A minibinder against an RloB family protein from Ruminobacter

The target was an RloB family protein from Ruminobacter, or possibly one domain of it. Its site combined a helical surface, rich in aromatic and aliphatic side chains, with a strand near the amino terminus.

Target sequence: MYSFNTITSVPCFEYWFLLHFEYTTKSFHSASAVISDLKKHIPAYSKNNMRIFDTLNARLQIAIQNAEKANESAQKAGTDNPSTKVVDLVNYLLNLKK

Starting binder, 84 residues: SMTLQEKAEELSRKIEEETDFEKKMILYLQLIIALILADDNEFLIETLKAAARELMKEKFGLNVEVKVKIGKEGSLTMEITPIN

Modelled complex:
């Protein structure tokens, strides 16, 4: 018996990061569009930044709620842009879903 | 101040010492976030494999093979296949 899980973020992982700061379900044409919106919240956003790590950890619960809501919206609309299944990995690791 | 690579090394050591499953999974999540931000895809892949193996063993009693791929735009694909 074979099973698998696919963990994706559309259009990119930064959509998961954006959901730490705002809820949005607008369609994104590129990763650059997501990063542009993320920089409105974190003007000095860069990947190798310890302050961003601390900020993301502090806002994890908000991100979980926003991602679940966004994924429900995407399912109802029949689209995957935007959506993030990173929240499913997070919920498994934190044992937040029963 | 501590760099993201130094934080990842600290978290890896804490995972090796932690015996409580739920606390270990929290540490894995923190390590995964740090590795994504550090853009360290090699360690990210191995960390994801380790976390998935421990999760499947603890929650379902399954030994698994885990394949992880990170695409050009940072997409993450993880495939988990039972061995036994």
């Amino acid at each position: 018996m074979y099973s698998f899980n696919t963990i994706t973020s559309v259009p990119c992982f930064e959509y998961w990061f954006l959901l730490h700061f705002e809820y949005t379900t607008k369609s994104f044409h590129s990763a650059s569009a997501v990063i542009s919106d993320l920089k409105k919240h974190i003007p000095a956003y860069s990947k190798n930044n310890m302050r961003i790590f601390d900020t993301l950890n502090a806002r994890l619960q908000i991100a979980i709620q926003n991602a679940e809501k966004a994924n429900e919206s995407a399912q109802k609309a029949g689209t995957d842009n935007p959506s993030t299944k990173v929240v499913d990995l997070v919920n498994y690791l934190l044992n937040l879903k029963k | 101040s501590m760099t993201l690579q130094e934080k990842a090394e600290e978290l890896s050591r804490k995972i090796e010492e932690e015996t409580d499953f739920e606390k270990k999974m929290i540490l894995y999540l923190q390590l995964i976030i740090a590795l994504i931000l550090a853009d360290d895809n090699e360690f990210l892949i191995e960390t994801l494999k380790a976390a998935a193996r421990e999760l499947m063993k603890e929650k379902f009693g399954l030994n698994v093979e885990v394949k992880v791929k990170i695409g050009k735009e940072g997409s993450l694909t993880m495939e988990i296949t039972p061995i036994n």

At the outset, the binder's first two helices gathered around target Phe53, its third helix met target Tyr92, and its second strand lay along the target's strand. All structures and outcomes here were predicted by computation and judged at the interface, not measured.

1. I36L/T77E left the modelled interaction essentially unchanged. In the binder's second helix, Leu36 touched target Phe13 where isoleucine had touched Phe17, while Glu77 on the strand settled against target Thr6. Binder Leu76 gave up target Phe13 and gained a backbone hydrogen bond to Ile7. These exchanges may have cancelled out, and the starting design remained the current lead.

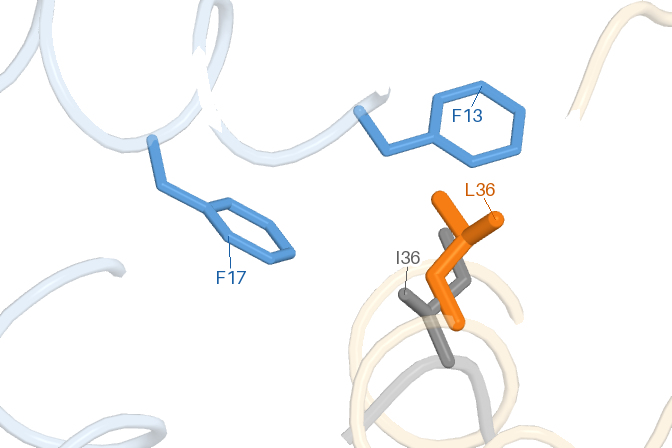
I36L beside target Phe13 and Phe17, with the old side chain gray, the new one orange and target residues blue. Each close-up shows one of several predicted models, with close polar atoms joined by dashes; some don't hold up in repeat predictions, and the text doesn't count them.

2. M2L/L4I/L76I made no appreciable difference to the modelled interface and was set aside. Binder residue 2 still only grazed target Met50, and Ile4 kept leucine's partners, including target Met50 and Phe53. Binder Ile76 traded packing against target Ile7 and Phe13 for a backbone hydrogen bond to Ile7.

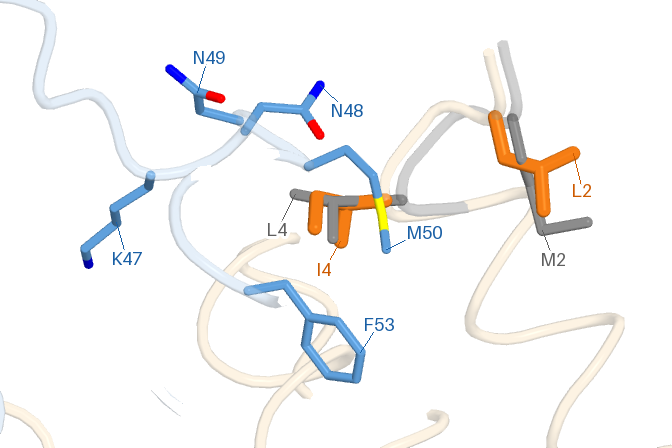
L4I and M2L near target Asn48, Asn49, Met50 and Phe53.

3. With L55F/L76I, the modelled interaction held level. Binder Phe55 rested on target Tyr92 as leucine had, and Ile76 repeated its trade. New contacts from binder Glu73 to the backbone of target Phe13, and from Ser75 to target Thr8, brought no net benefit, so neither edit was kept.

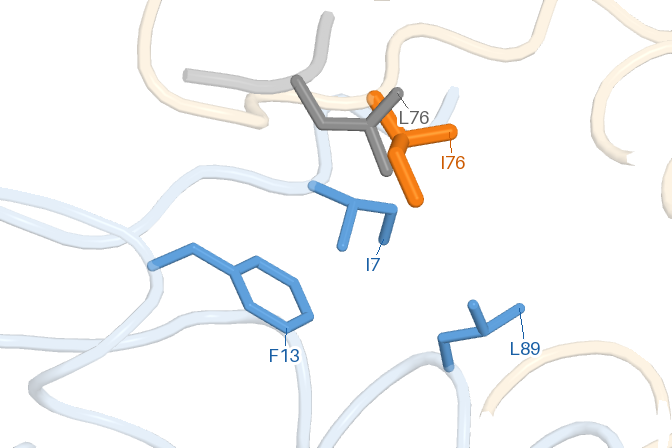
L76I with target Ile7, Phe13 and Leu89.

4. A34T/A51Y weakened the modelled interaction and was discarded. Binder Ala34 had sat against target Phe53, and Ala51 had just reached target Leu93. The mutant could not be placed reliably, so crowding by either larger side chain was only a possible explanation.

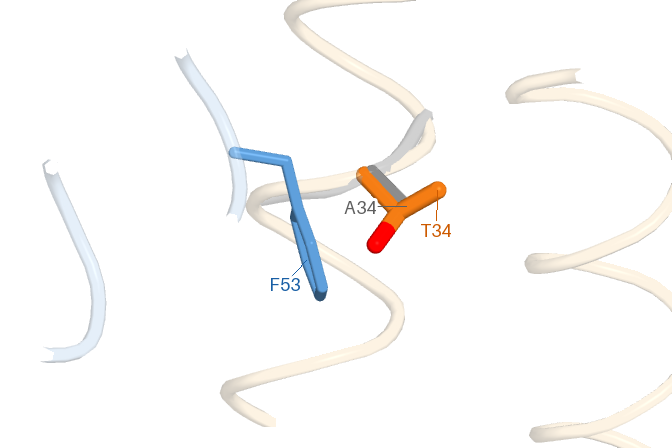
A34T beside target Phe53, overlaid on the earlier design's pose.

5. The modelled interface was much the same after A51I/I80V, and the current lead stood. Binder Ile51 packed against target Leu93, which alanine had only brushed, and Met56 and Phe60 reached target Tyr2. Position 80, however, lost its backbone hydrogen bond to target Phe4, perhaps offsetting those gains.

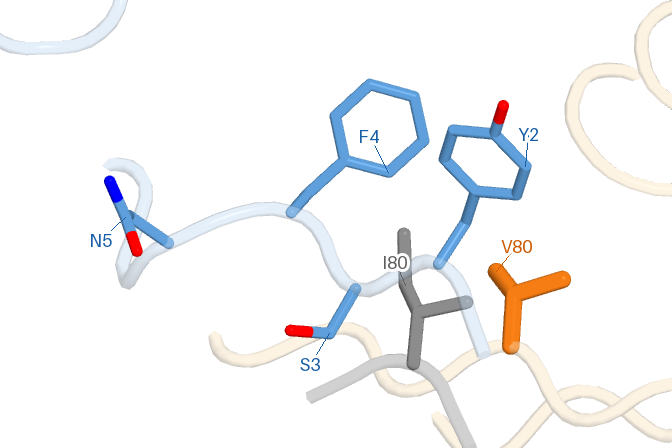
I80V along target Tyr2, Ser3, Phe4 and Asn5.

6. I33M/L55V/E73R strengthened the modelled interaction and became the current lead. Binder Met33, longer and more flexible than isoleucine, kept target Phe53 and added Leu56. Val55 stayed on target Tyr92, Arg73 found no stable partner, and binder Leu76 exchanged target Phe13 for a backbone hydrogen bond to Ile7. Methionine's reach was a plausible cause, but no edit was tested alone.

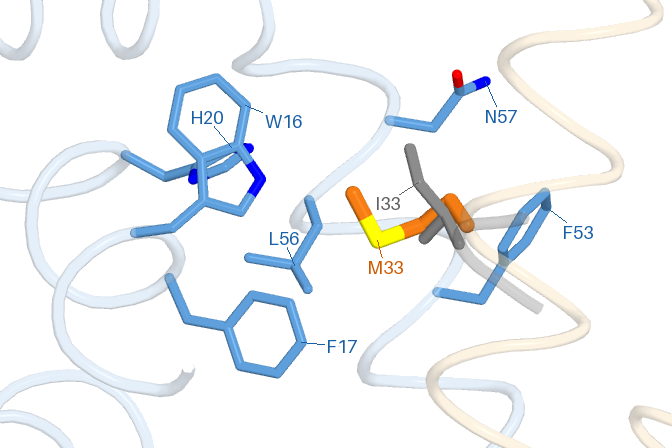
I33M among target Trp16, Phe17, Phe53 and Leu56.

7. I36L alone had little effect on the modelled interaction and was not retained. Either isomer lay against target Phe13. Contacts appeared along the binder's strand, including a backbone hydrogen bond from Ile80 to target Ser3, without evident advantage.

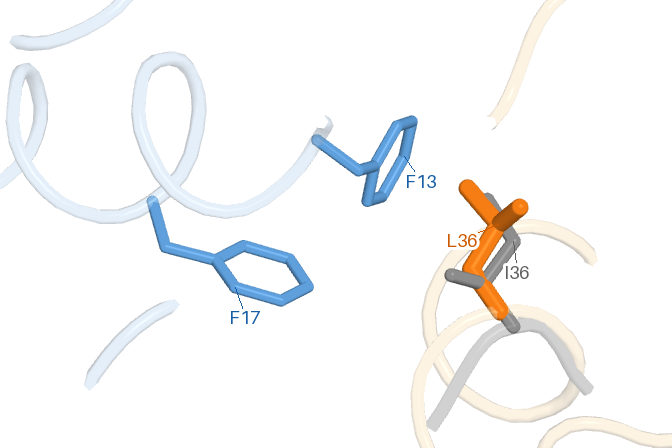
I36L next to target Phe13 and Phe17.

8. The modelled interface improved with L29T, which was carried forward. In the second helix, binder Leu29 had touched target Val90, Leu93 and Leu94, whereas threonine touched only Val90. The contacts did not explain the gain, although a smaller side chain may have let the helix seat more comfortably.

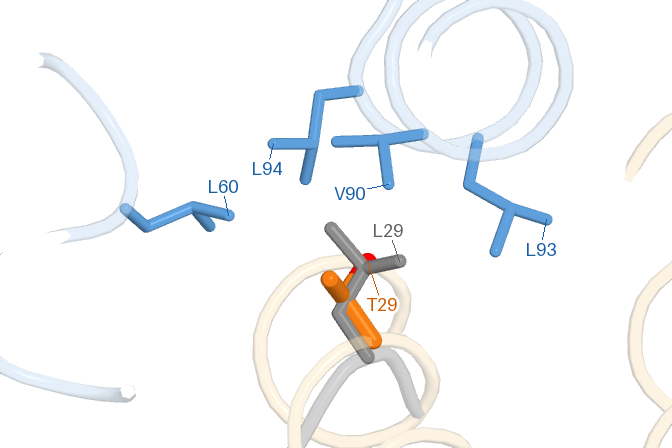
L29T facing target Leu60, Val90, Leu93 and Leu94.

9. I36L/L37F made the modelled interaction stronger, and both edits entered the current lead. Binder Phe37 kept target Phe17, Ile52 and Leu56 and added Tyr45 and Lys47, giving up Phe53 and a backbone hydrogen bond to Asn48. Its broad ring probably suited this partly aromatic pocket. Binder Leu36 met target Phe13, where isoleucine had only skimmed Phe17. Elsewhere, binder Leu11 gained target Phe53 and Met33 gained target Trp16, while Leu4 and Met25 shed contacts, suggesting a wider resettling.

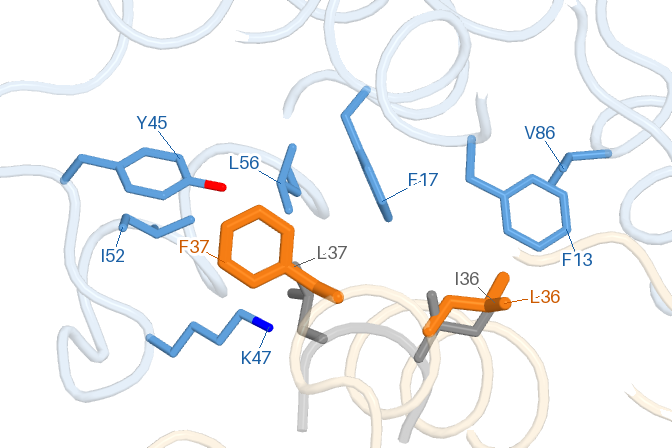
L37F and I36L with target Phe13, Phe17, Tyr45, Ile52 and Leu56.

10. On the reversal L36I, the modelled interface deteriorated, so leucine stayed. Binder Ile36 touched target Phe17 as well as Phe13, so no lost contact accounted for the result. Since the isomers had been equivalent in mutant 7, leucine's shape apparently mattered only after Thr29 and Phe37 had arrived.

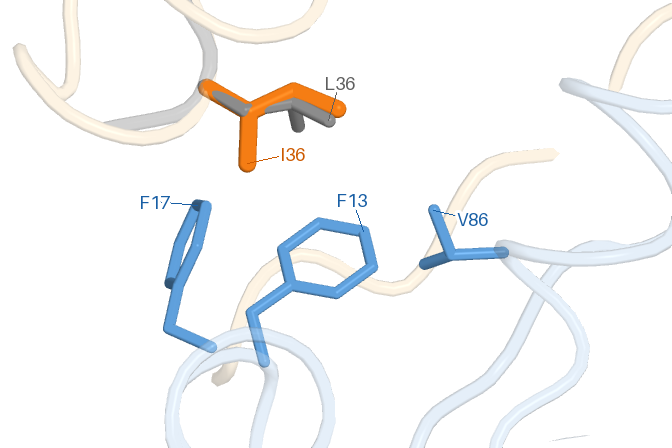
L36I against target Phe13, Phe17 and Val86.

11. L11A/L76Y gave a far weaker modelled interaction and was dropped. No dependable arrangement of the complex emerged. Alanine may have been too short to replace binder Leu11 on target Phe53, or tyrosine too bulky where Leu76 had paired with target Ile7.

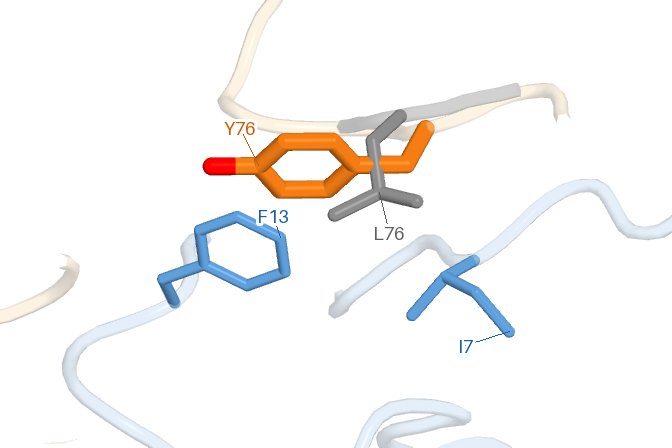
L76Y near target Ile7 and Phe13, overlaid on the earlier design's pose.

12. With K7R/M33S, the modelled interface deteriorated sharply, and the current lead was kept. Binder Lys7 had lain on target Met50 and Phe53, and Met33 on target Trp16, Val86 and Val90. Small, polar serine seemed a poor match for that hydrophobic patch, but the mutant's placement was uncertain and the edits were not separated.

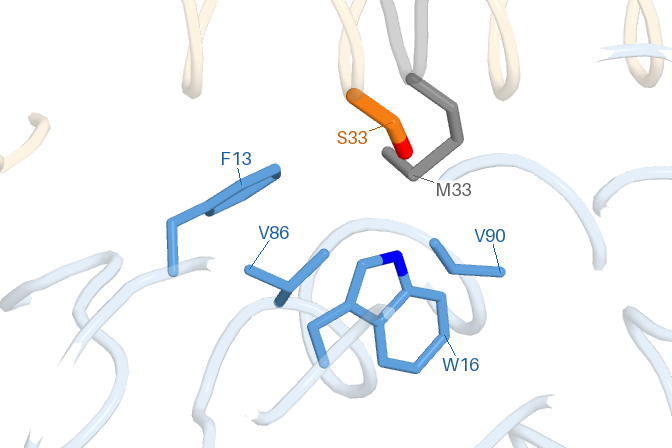
M33S with target Phe13, Trp16, Val86 and Val90.

13. L4K/Q30P greatly weakened the modelled interaction and was rejected. Binder Leu4 had contacted target Lys47 and Phe53, and Gln30 had contacted target Asn57. Lysine could have brought like charges together, and proline, lacking a backbone amide hydrogen, could have disrupted the second helix. Without a trustworthy pose, both ideas remained conjecture.

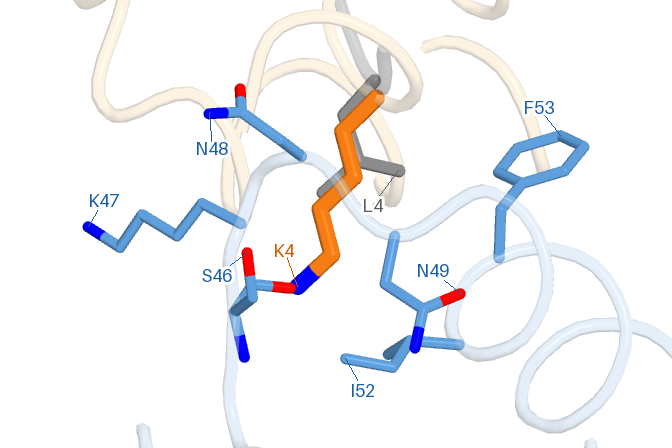
L4K near target Lys47, Asn48 and Phe53, overlaid on the earlier design's pose.

14. The modelled interaction became much weaker with T29G/R73E, which was not adopted. The binder's position was left unresolved. In the current lead, Thr29 touched target Val90 and Leu94, while Arg73 now touched target Cys12 and bonded to the backbone of Phe13. Glycine may have removed packing and loosened the helix, though the charge reversal could also have contributed.

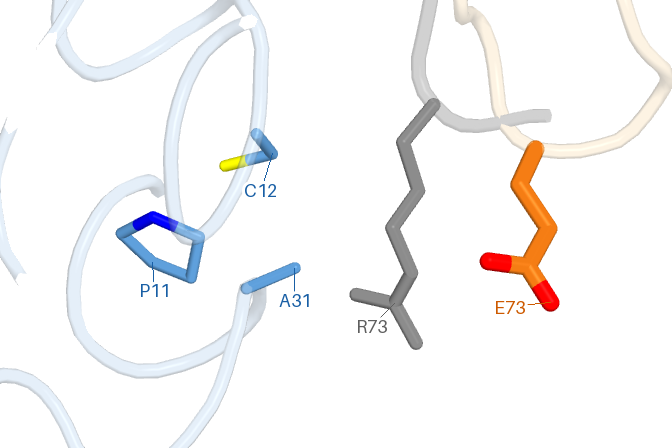
R73E beside target Pro11, Cys12 and Ala31.

15. K7R/K59P caused the modelled interface to deteriorate and went no further. Binder Arg7 kept target Phe53, lost Met50 and formed a salt bridge with Asp54, while Pro59 lost lysine's contact with target Asn95. Strain from proline in the third helix may have outweighed both the salt bridge and fresh packing on target Tyr92 and Leu93.

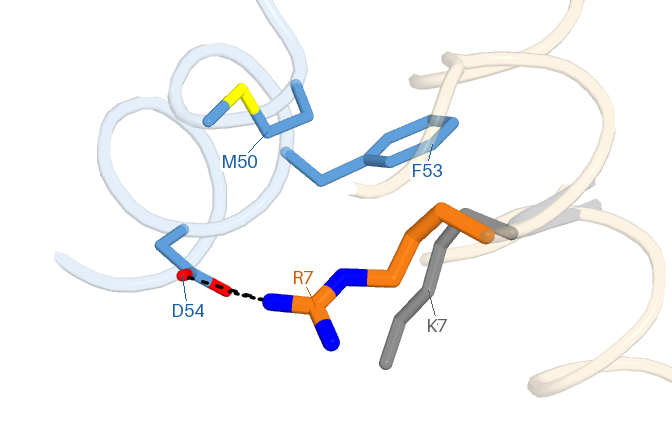
K7R with target Met50, Phe53 and Asp54.

16. M78Q/P82E improved the modelled interface and became the current lead. Binder Gln78 kept the backbone hydrogen bond to target Asn5 and also bonded to Phe4. Glu82 packed against target Tyr2, which proline had scarcely reached, and binder Arg73 gained target Ala31. The benefit probably lay in closer strand pairing, which either edit might have encouraged.

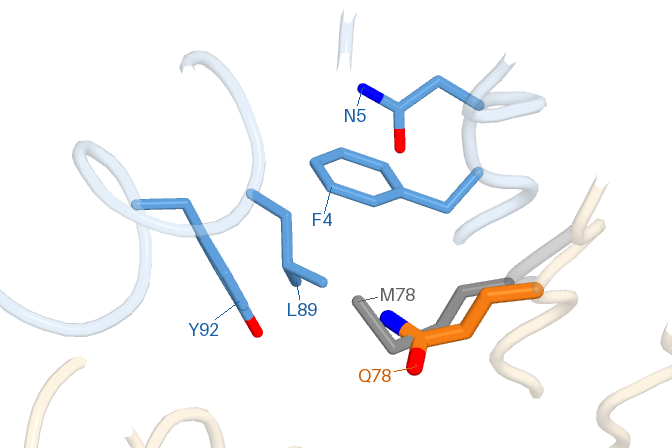
M78Q among target Phe4, Asn5, Leu89 and Tyr92.

17. After F43M/F60E/T77E, the modelled interaction was far weaker, and the edits were discarded. Binder Glu77 leaned on target Phe4 in place of threonine's hydrogen bond to Thr6, although T77E had been tolerated in mutant 1. Binder positions 43 and 60 had no persistent target contact before or after, so losing their phenylalanines may have disturbed the binder's own fold.

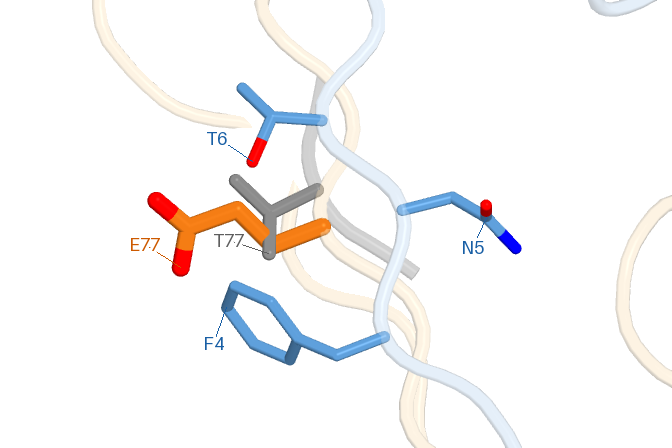
T77E along target Phe4, Asn5 and Thr6.

18. F37L/T77V weakened the modelled interaction and was not kept. Binder Leu37 recovered target Phe53 and the backbone hydrogen bond to Asn48, but lost Ile42 and Tyr45. Val77, shaped like threonine but lacking its hydroxyl, lost the hydrogen bond to target Thr6. Either loss could have been responsible.

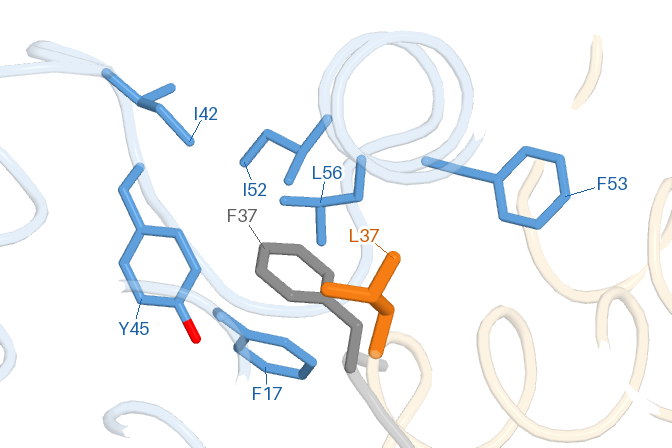
F37L among target Phe17, Ile42, Tyr45, Ile52, Phe53 and Leu56.

Mutant 16 was the best design overall, carrying L29T/I33M/I36L/L37F/L55V/E73R/M78Q/P82E. Its modelled interaction was far stronger than the starting design's, and its interface was confidently predicted.

Final sequence: SMTLQEKAEELSRKIEEETDFEKKMILYTQLIMALLFADDNEFLIETLKAAAREVMKEKFGLNVEVKVKIGKRGSLTQEITEIN

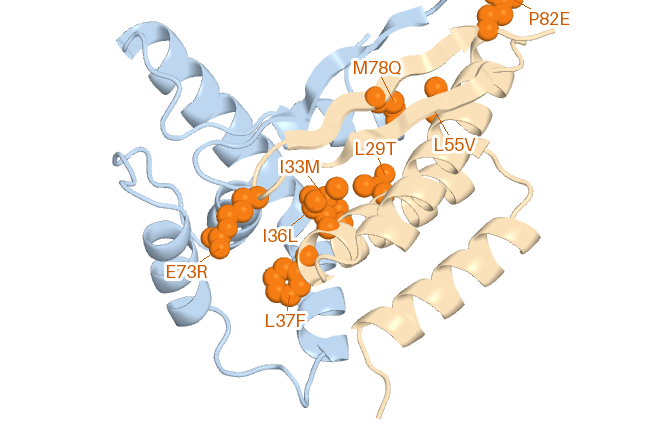
The whole final complex, with the target pale blue, the binder pale orange and side chains that differ from the start as orange spheres.

The predictions favored a hydrophobic face on the binder's second helix: aromatic Phe37 against target Phe17, Ile42, Tyr45, Ile52 and Leu56; Leu36 against target Phe13, Phe17 and Val86; and flexible Met33 against target Trp16, Val86 and Val90. Single edits supported threonine over leucine at position 29 and, in the later setting, leucine over isoleucine at 36, whereas the other preferences rested on combined edits. Binder Leu4, Lys7, Leu11, Gln30 and small Ala34 surrounded target Phe53. Along the strand, the predictions favored backbone pairing through binder Leu76, Gln78 and Ile80, with polar Thr77 bonded to target Thr6.

Features to avoid, each seen only alongside other edits, included proline or glycine within the binder's helices, short side chains at 11 and 33, added bulk at 34 and 76, and loss of the third helix's phenylalanines. Extra contacts alone did not ensure a stronger predicted interaction.